# Fitting a nanobody to a coil containing protein

The target, a coil containing protein from Bertelyvirus: MELHELREEVESGRRMLSSEAVDHLREIGEPYVKLQKELAQVGGPYLSTGYEFPMDVQGYEESHHKGEATVYVWGSWTRRGCTDKESCHLPSAYVYGTLSEQANILSGIRQQIANLQGAKAAAAEKAQHAEYLRLKQIYEPGNG

The starting nanobody (VHH): EVQLVESGGGLVQAGGSLRLSCVASGITISNGFLAWYRQPPGNERDWVATIHGSRTLYADSVKGRFTVSRDNAKNTLYLQMNSLEPEDTATYYCWDVVNNIWGQGTLVTVSS

Modelled complex:
């Protein structure tokens, strides 16, 4: 699907759905939402929308979320016989980006996850060392 | 356990062709952002190609000579390399961007 076709379909999505646009939004949206969920799990910024791409897409439209232009996608998600409402905001820069721009955005999120994981590991190591020093002071007082 | 395993490398004369394979296990690659990278001897890893869905992107140095493709039934990513040049000599890696998983690489040597 060409970029201008996708933009036209998203603009019209409130009134009628295009199966091609739904498939495209799912194809790019699922990996994005997965990474944002992983980012939140390691202490990154929390997104106020759901962490699942809708299984049954009922609409999409251009929107704004937290000061950024987005494509808002909503629908339902069924698991274990229960159906819930699901929605997500995909940044417009991601949705309308080239493959290279999309890959760069995803790589950036992966780097943020790695940075937070590294910071968490460093904090744990510092806490372990502080406990070692505390125990050393208890068992070796006046040794220096 | 999640793994990517490259194969198909070897020695080939300039102008020749090879097809590399990257077999995934523990993950499904059908909707992945997947890339090929290469590391020439003594150099840093360079980007070669990216694929997501039906979309592909290639480095200028390989455009027109290399083709990336995917077989979802075999959970395998391919790199078809044609018109090989000595400068294509490198260890070739596949990478899953979303899962951050690298293969161990397969060596390609192009002799003049």
């Amino acid at each position: 699907m060409e970029l201008h076709e996708l933009r036209e379909e998203v603009e019209s999505g409130r009134r009628m759905l295009s199966s091609e646009a739904v498939d495209h939004l799912r194809e790019i949206g699922e990996p994005y939402v997965k990474l944002q969920k992983e980012l939140a799990q390691v202490g990154g910024p929390y997104l106020s929308t759901g962490y699942e791409f809708p299984m049954d897409v009922q609409g999409y439209e251009e929107s704004h979320h937290k000061g950024e232009a987005t494509v808002y996608v909503w629908g339902s998600w069924t698991r274990r016989g229960c159906t819930d409402k699901e929605s997500c905001h995909l940044p417009s820069a991601y949705v309308y980006g080239t493959l290279s721009e999309q890959a760069n955005i995803l790589s950036g999120i992966r780097q943020q996850i790695a940075n937070l994981q590294g910071a968490k590991a460093a904090a744990a190591e510092k806490a372990q060392h502080a406990e070692y020093l505390r125990l050393k002071q208890i068992y070796e007082p006046g040794n220096g | 356990e999640v793994q990517l395993v490259e194969s198909g490398g070897g020695l080939v004369q300039a102008g020749g062709s090879l097809r590399l394979s990257c077999v995934a296990s523990g993950i499904t690659i059908s909707n992945g952002f997947l890339a090929w990278y290469r590391q020439p001897p003594g150099n840093e890893r360079d980007w070669v190609a990216t694929i997501h869905g039906s979309r592909t992107l290639y480095a200028d140095s390989v455009k027109g000579r290399f083709t990336v493709s995917r077989d979802n039934a075999k959970n395998t990513l391919y790199l078809q390399m044609n018109s090989l040049e000595p400068e294509d000599t490198a260890t070739y890696y596949c990478w899953d961007v979303v899962n951050n998983i690298w293969g161990q690489g397969t060596l390609v040597t192009v002799s003049s």

The site is mostly helical and draws on two stretches of the target, one from E27 to L35 and another around L99 to R110. In the starting binder, F33 of CDR1 lies against target P31, L99, Q102 and L106. CDR2 meets target E27, I28, L99, S100 and Q102, while CDR3 reaches target K34, L35 and R110. Numbering is sequential along each chain and follows no antibody scheme.

However plausible they look, all the structures and binding effects here are computed, and none is measured. Each variant is built on and compared with the incumbent, the best design so far.

## The CDR3 and CDR2 sides of the site

Binder N100, in CDR3, rests against target R110. What happens when N100Q lengthens its side chain by one carbon?

The modelled interface deteriorates sharply. The variant has no reliable placement on the target, so there are no contacts to explain why such a conservative substitution costs so much.

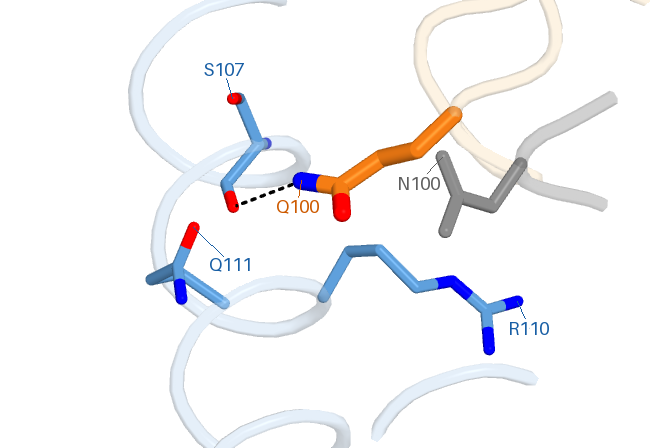
N100Q near target S107, R110 and Q111, with the old side chain in gray, the new one in orange and target residues in blue. In every panel, a dashed line is a polar contact in that particular model; the text goes by what most predictions agree on, which may be fewer bonds.

In CDR2, binder G53 grazes target E27, and binder L57 leans on target S100. How do G53P and L57D fare together?

They make the modelled interface deteriorate badly, leaving its geometry uncertain. Proline restricts a backbone that glycine leaves flexible, and aspartate puts a charge in place of a hydrocarbon. This pair alone cannot show which matters.

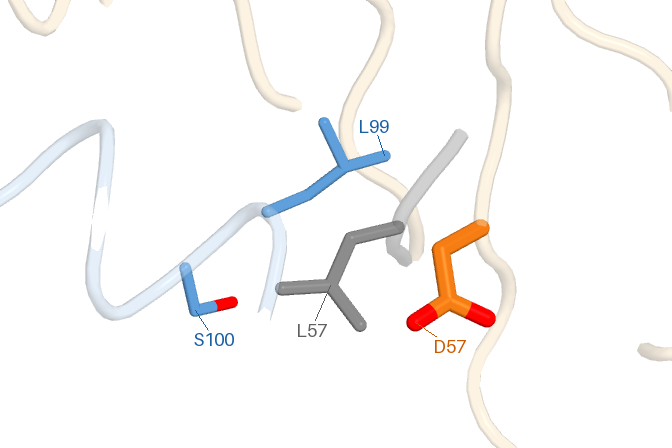
L57D beside target L99 and S100.

Binder R55 lies against target L99 and hydrogen-bonds to target Q102. What if R55S and L57S shrink both this arginine and the leucine on target S100?

Again the modelled interface deteriorates greatly, and no dependable arrangement emerges. Two serines may offer too little surface, though their effects cannot be separated.

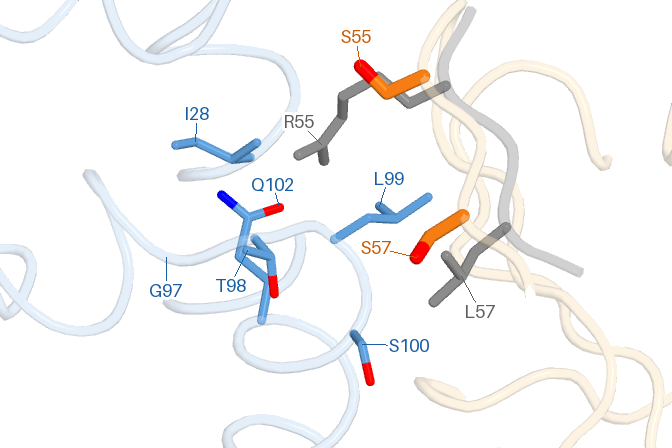
R55S and L57S with target I28, L99, S100 and Q102.

What does R55A do by itself, leaving a methyl group where the binder's arginine meets target L99 and Q102?

A large deterioration of the modelled interface follows, with no clear docking position. Alanine probably lacks both the reach to cover the leucine and a donor for the glutamine.

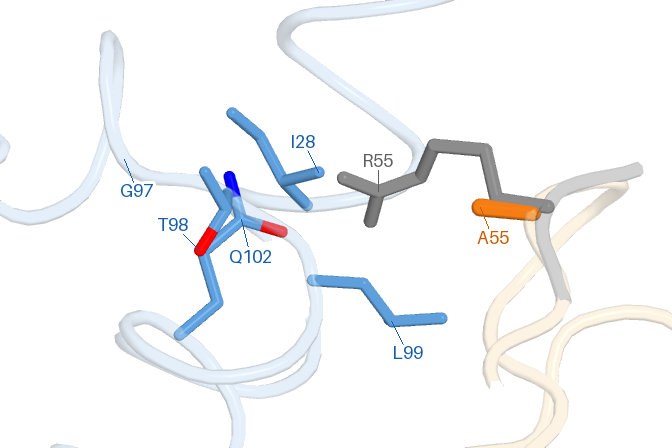
R55A laid onto the earlier design's pose, near target I28, L99 and Q102.

Histidine is larger than alanine and can form hydrogen bonds. How does R55H serve at the same contact with target L99 and Q102?

Here too the modelled interface deteriorates steeply, and the binder's placement is unresolved. Polarity alone seems insufficient: arginine's length, and perhaps its charge, may be what suits this spot.

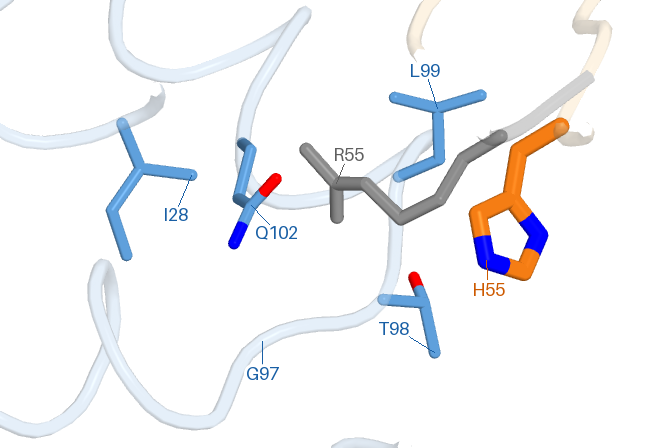
R55H with target I28, L99 and Q102.

Next door, binder T56 only brushes target L99. What comes of T56P?

The modelled interface deteriorates severely, yielding no trustworthy complex. Proline removes a backbone hydrogen-bond donor and limits the chain's shape, so it might displace the neighbouring binder residues R55 and L57.

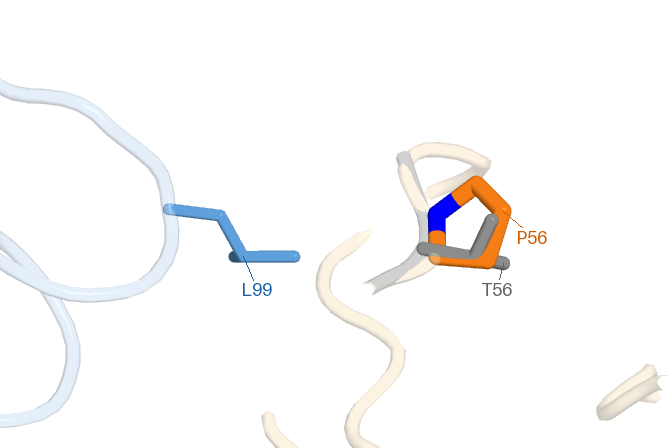
T56P laid onto the earlier design's pose, beside target L99.

And if L57W replaces the binder's leucine on target S100 with a broad aromatic side chain?

The deterioration of the modelled interface is again large, and the binder cannot be placed with confidence. Tryptophan may be too bulky here. The starting design is still the incumbent.

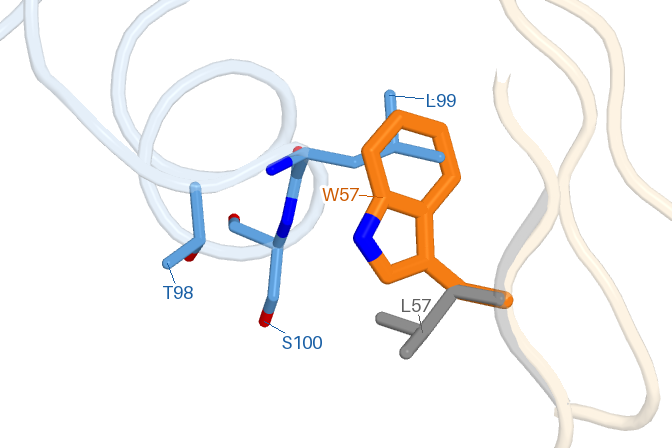
L57W laid onto the earlier design's pose, near target T98, L99 and S100.

## Along the target helix from L99 to R110

Binder V97, in CDR3, makes only glancing contact with target L106, S107 and R110. What does the extra carbon of V97I change?

The modelled interface improves, and this variant becomes the incumbent. Binder I97 settles against target L106, and its backbone hydrogen-bonds to target R110. The longer hydrophobic side chain probably closes a small gap and helps position the loop.

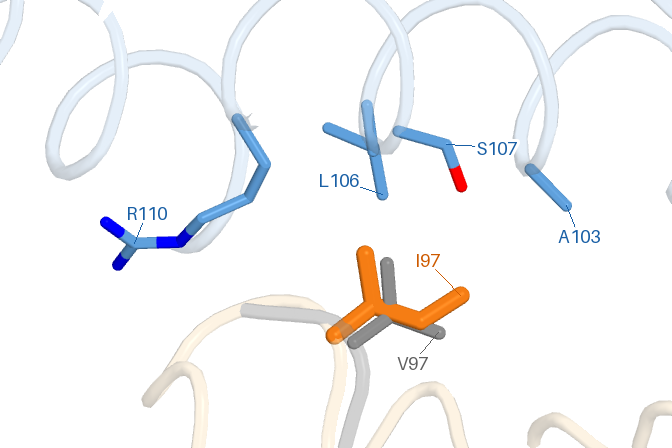
V97I among target A103, L106, S107 and R110.

With I97 in place, binder L57 still leans on target S100. How does L57D fare as a single substitution?

It improves the modelled interface and is carried forward. Binder D57 hydrogen-bonds to target S100, and binder I97 gains contact with target A103. A compact carboxylate is a plausible partner for a serine hydroxyl. This casts suspicion on G53P in the earlier pair, although that variant also lacks I97.

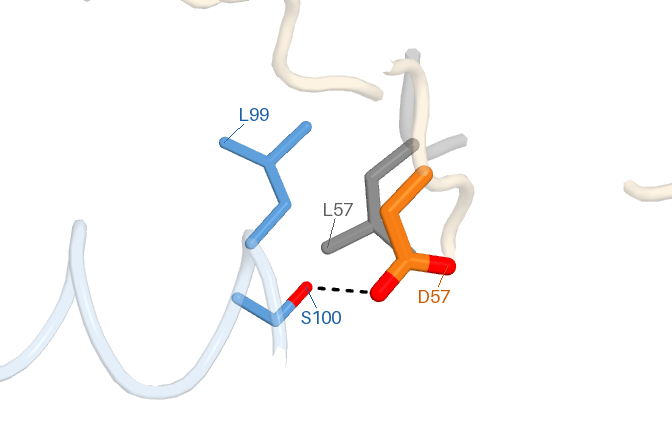
L57D next to target L99 and S100.

Binder T50 and R55 both touch target L99, and the arginine also bonds to target Q102. What follows when T50A and R55S trim them together?

The modelled interface deteriorates, so neither is kept. Binder A50 still contacts target L99, but binder S55 hardly reaches it and makes no bond to target Q102. Binder D57 engages target S100 more closely and binder W95 meets target R110, without making up the difference. Given the other variants at position 55, losing arginine is the likelier cause, though it is not isolated here.

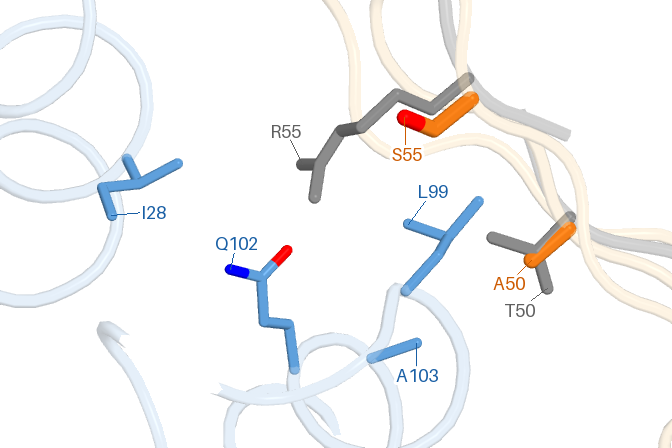
R55S and T50A with target I28, L99, Q102 and A103.

Binder N100 still rests on target R110. How does N100Q behave in an incumbent carrying I97 and D57?

Once more, the modelled interface deteriorates sharply. Binder Q100 leaves target R110 and only skims target S107 and Q111. Binder I97 loses its hold on target L106 and R110, and binder W95 parts from target S107, although binder F33 gains target A103. The longer amide appears to unsettle much of CDR3.

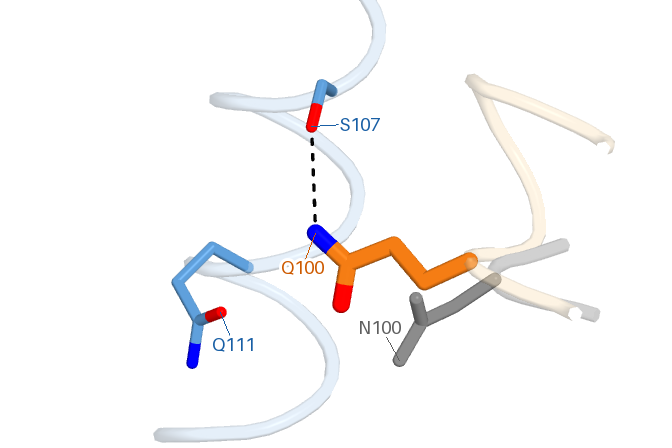
N100Q near target S107 and Q111, with the old binder laid onto the new pose.

Binder I51, in CDR2, has only a faint contact with target L99. Does the more flexible side chain of I51M make a difference?

The modelled interface is essentially unchanged, and the incumbent stays. Methionine touches target L99 just as lightly, suggesting that this side chain has little direct role in the contact.

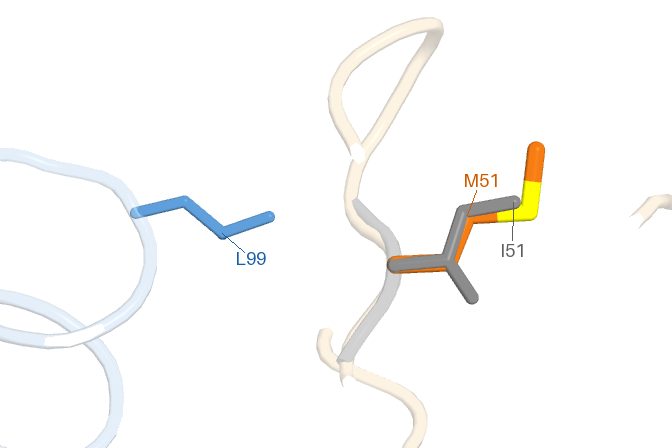
I51M beside target L99.

Leucine is close to asparagine in size but is nonpolar. What does N100L do where the binder meets target R110?

This substitution makes the modelled interface deteriorate, though less than glutamine does. Binder L100 stays against target R110, but binder W95 loses target S107 and binder V98 loses target P31. Similar size may preserve the local contact, while asparagine's polar group may help arrange the surrounding loop.

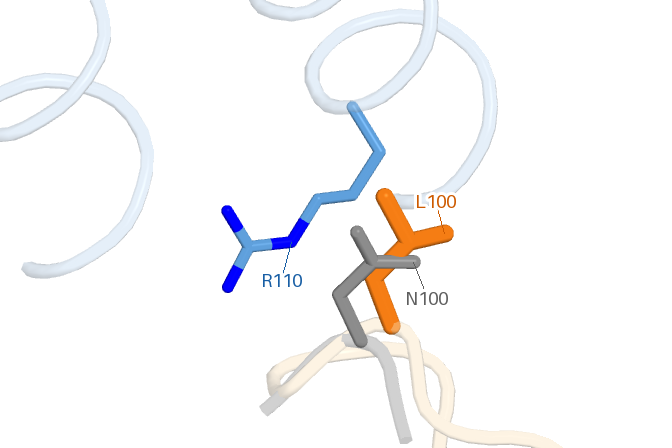
N100L with target R110.

## Across the binding face and its margins

Binder T50 sits against target L99, while binder G53 has no lasting target contact in the incumbent. What happens when T50Y and G53R enlarge both?

The modelled interface improves, and both substitutions join the incumbent. Binder Y50 spreads over target L99, S100 and A103 and hydrogen-bonds to target N104. Binder R53 lies against target E27 and forms a salt bridge with it. Binder F33 also gains target A103, and binder W95 gains target R110. A ring covering the helix and a complementary charge could each help, but neither is tested alone.

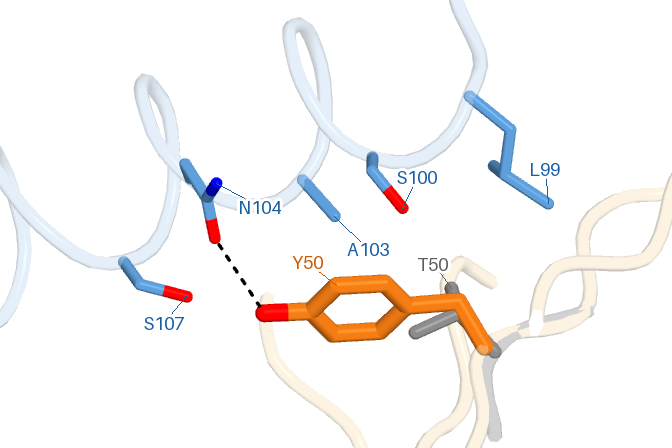
T50Y with target L99, S100, A103, N104 and S107.

Binder T28, in CDR1, makes no consistent contact with the target, and binder T56 just brushes target L99. What is the effect of adding charges through T28D and T56K?

The modelled interface holds about level, and the pair is not adopted. Binder D28 finds no stable partner and binder K56 only grazes target L99, so both charges probably lie outside the main contact.

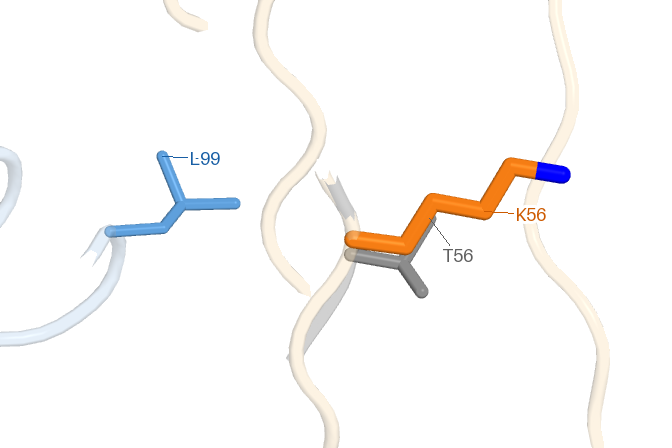
T56K beside target L99.

What about T56K alone, at that same light contact with target L99?

Little changes in the modelled interface, and the incumbent stands. The lysine's contact remains marginal, and the result argues against two opposing effects cancelling in the pair. Tolerance of lysine also fits the idea that proline's trouble here lies in the backbone.

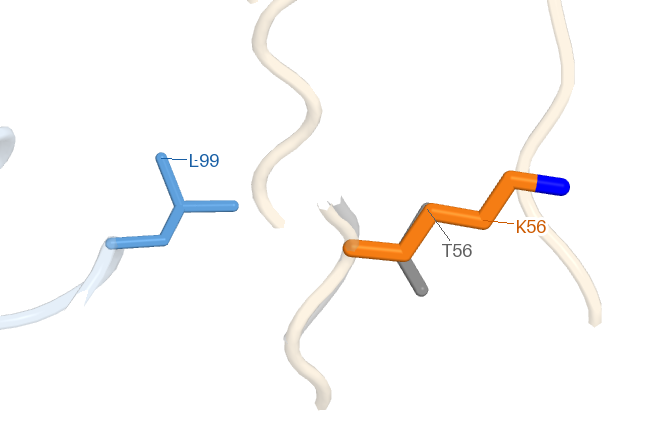
The single substitution T56K with target L99.

Binder W95, in CDR3, lies against target S107 and R110. How does W95E fare, exchanging the aromatic rings for an acid?

The modelled interface comes out about the same, so W95 stays. Binder E95 makes no persistent target contact, even with the nearby arginine, while binder V98 gains target L35. Either that gain compensates or the tryptophan contributes less than its size suggests.

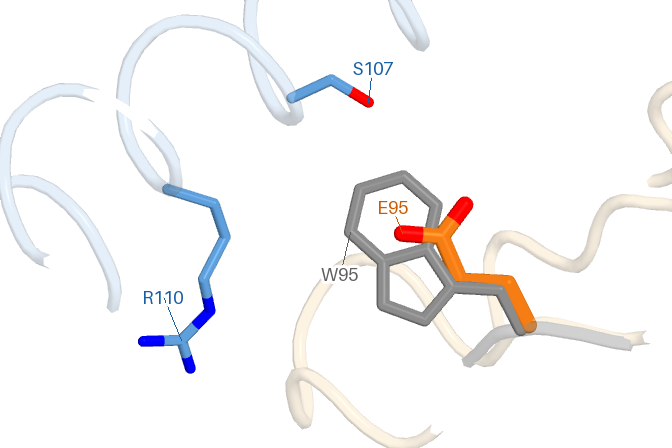
W95E near target S107 and R110.

## What the target wants from a binder

The best design carries T50Y, G53R, L57D and V97I, and its modelled interface is confidently placed and greatly improved over the start.

Its sequence: EVQLVESGGGLVQAGGSLRLSCVASGITISNGFLAWYRQPPGNERDWVAYIHRSRTDYADSVKGRFTVSRDNAKNTLYLQMNSLEPEDTATYYCWDIVNNIWGQGTLVTVSS

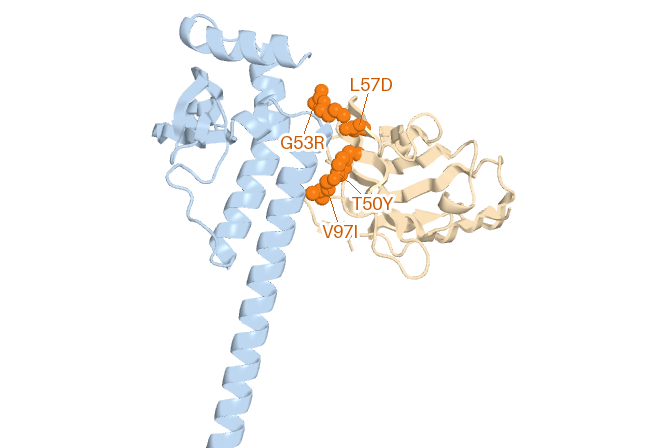
The whole final complex, with the target in pale blue, the binder in pale orange and side chains that differ from the start as orange spheres.

The predictions favor aromatic and aliphatic cover for the helix face bearing target L99, A103 and L106. Binder F33, never varied here, spans that face, with Y50 and I97 on either side.

Around this core, they favor matched polar groups in CDR2: the long arginine at binder position 55 for target L99 and Q102, and aspartate at 57 for target S100. Tyrosine at 50 reaches target N104 and arginine at 53 pairs with target E27, though these two are supported only as a pair. In CDR3, the favored design offers the backbone of I97 and V98 to target R110, keeps the short, polar N100 against that same arginine, and bonds N99 to target K34.

The predictions argue against shortening binder R55, putting glutamine or leucine at 100, placing tryptophan at 57, or introducing proline at 56 and possibly 53. They are largely indifferent to the binder substitutions I51M, T56K and W95E, and to T28D alongside T56K.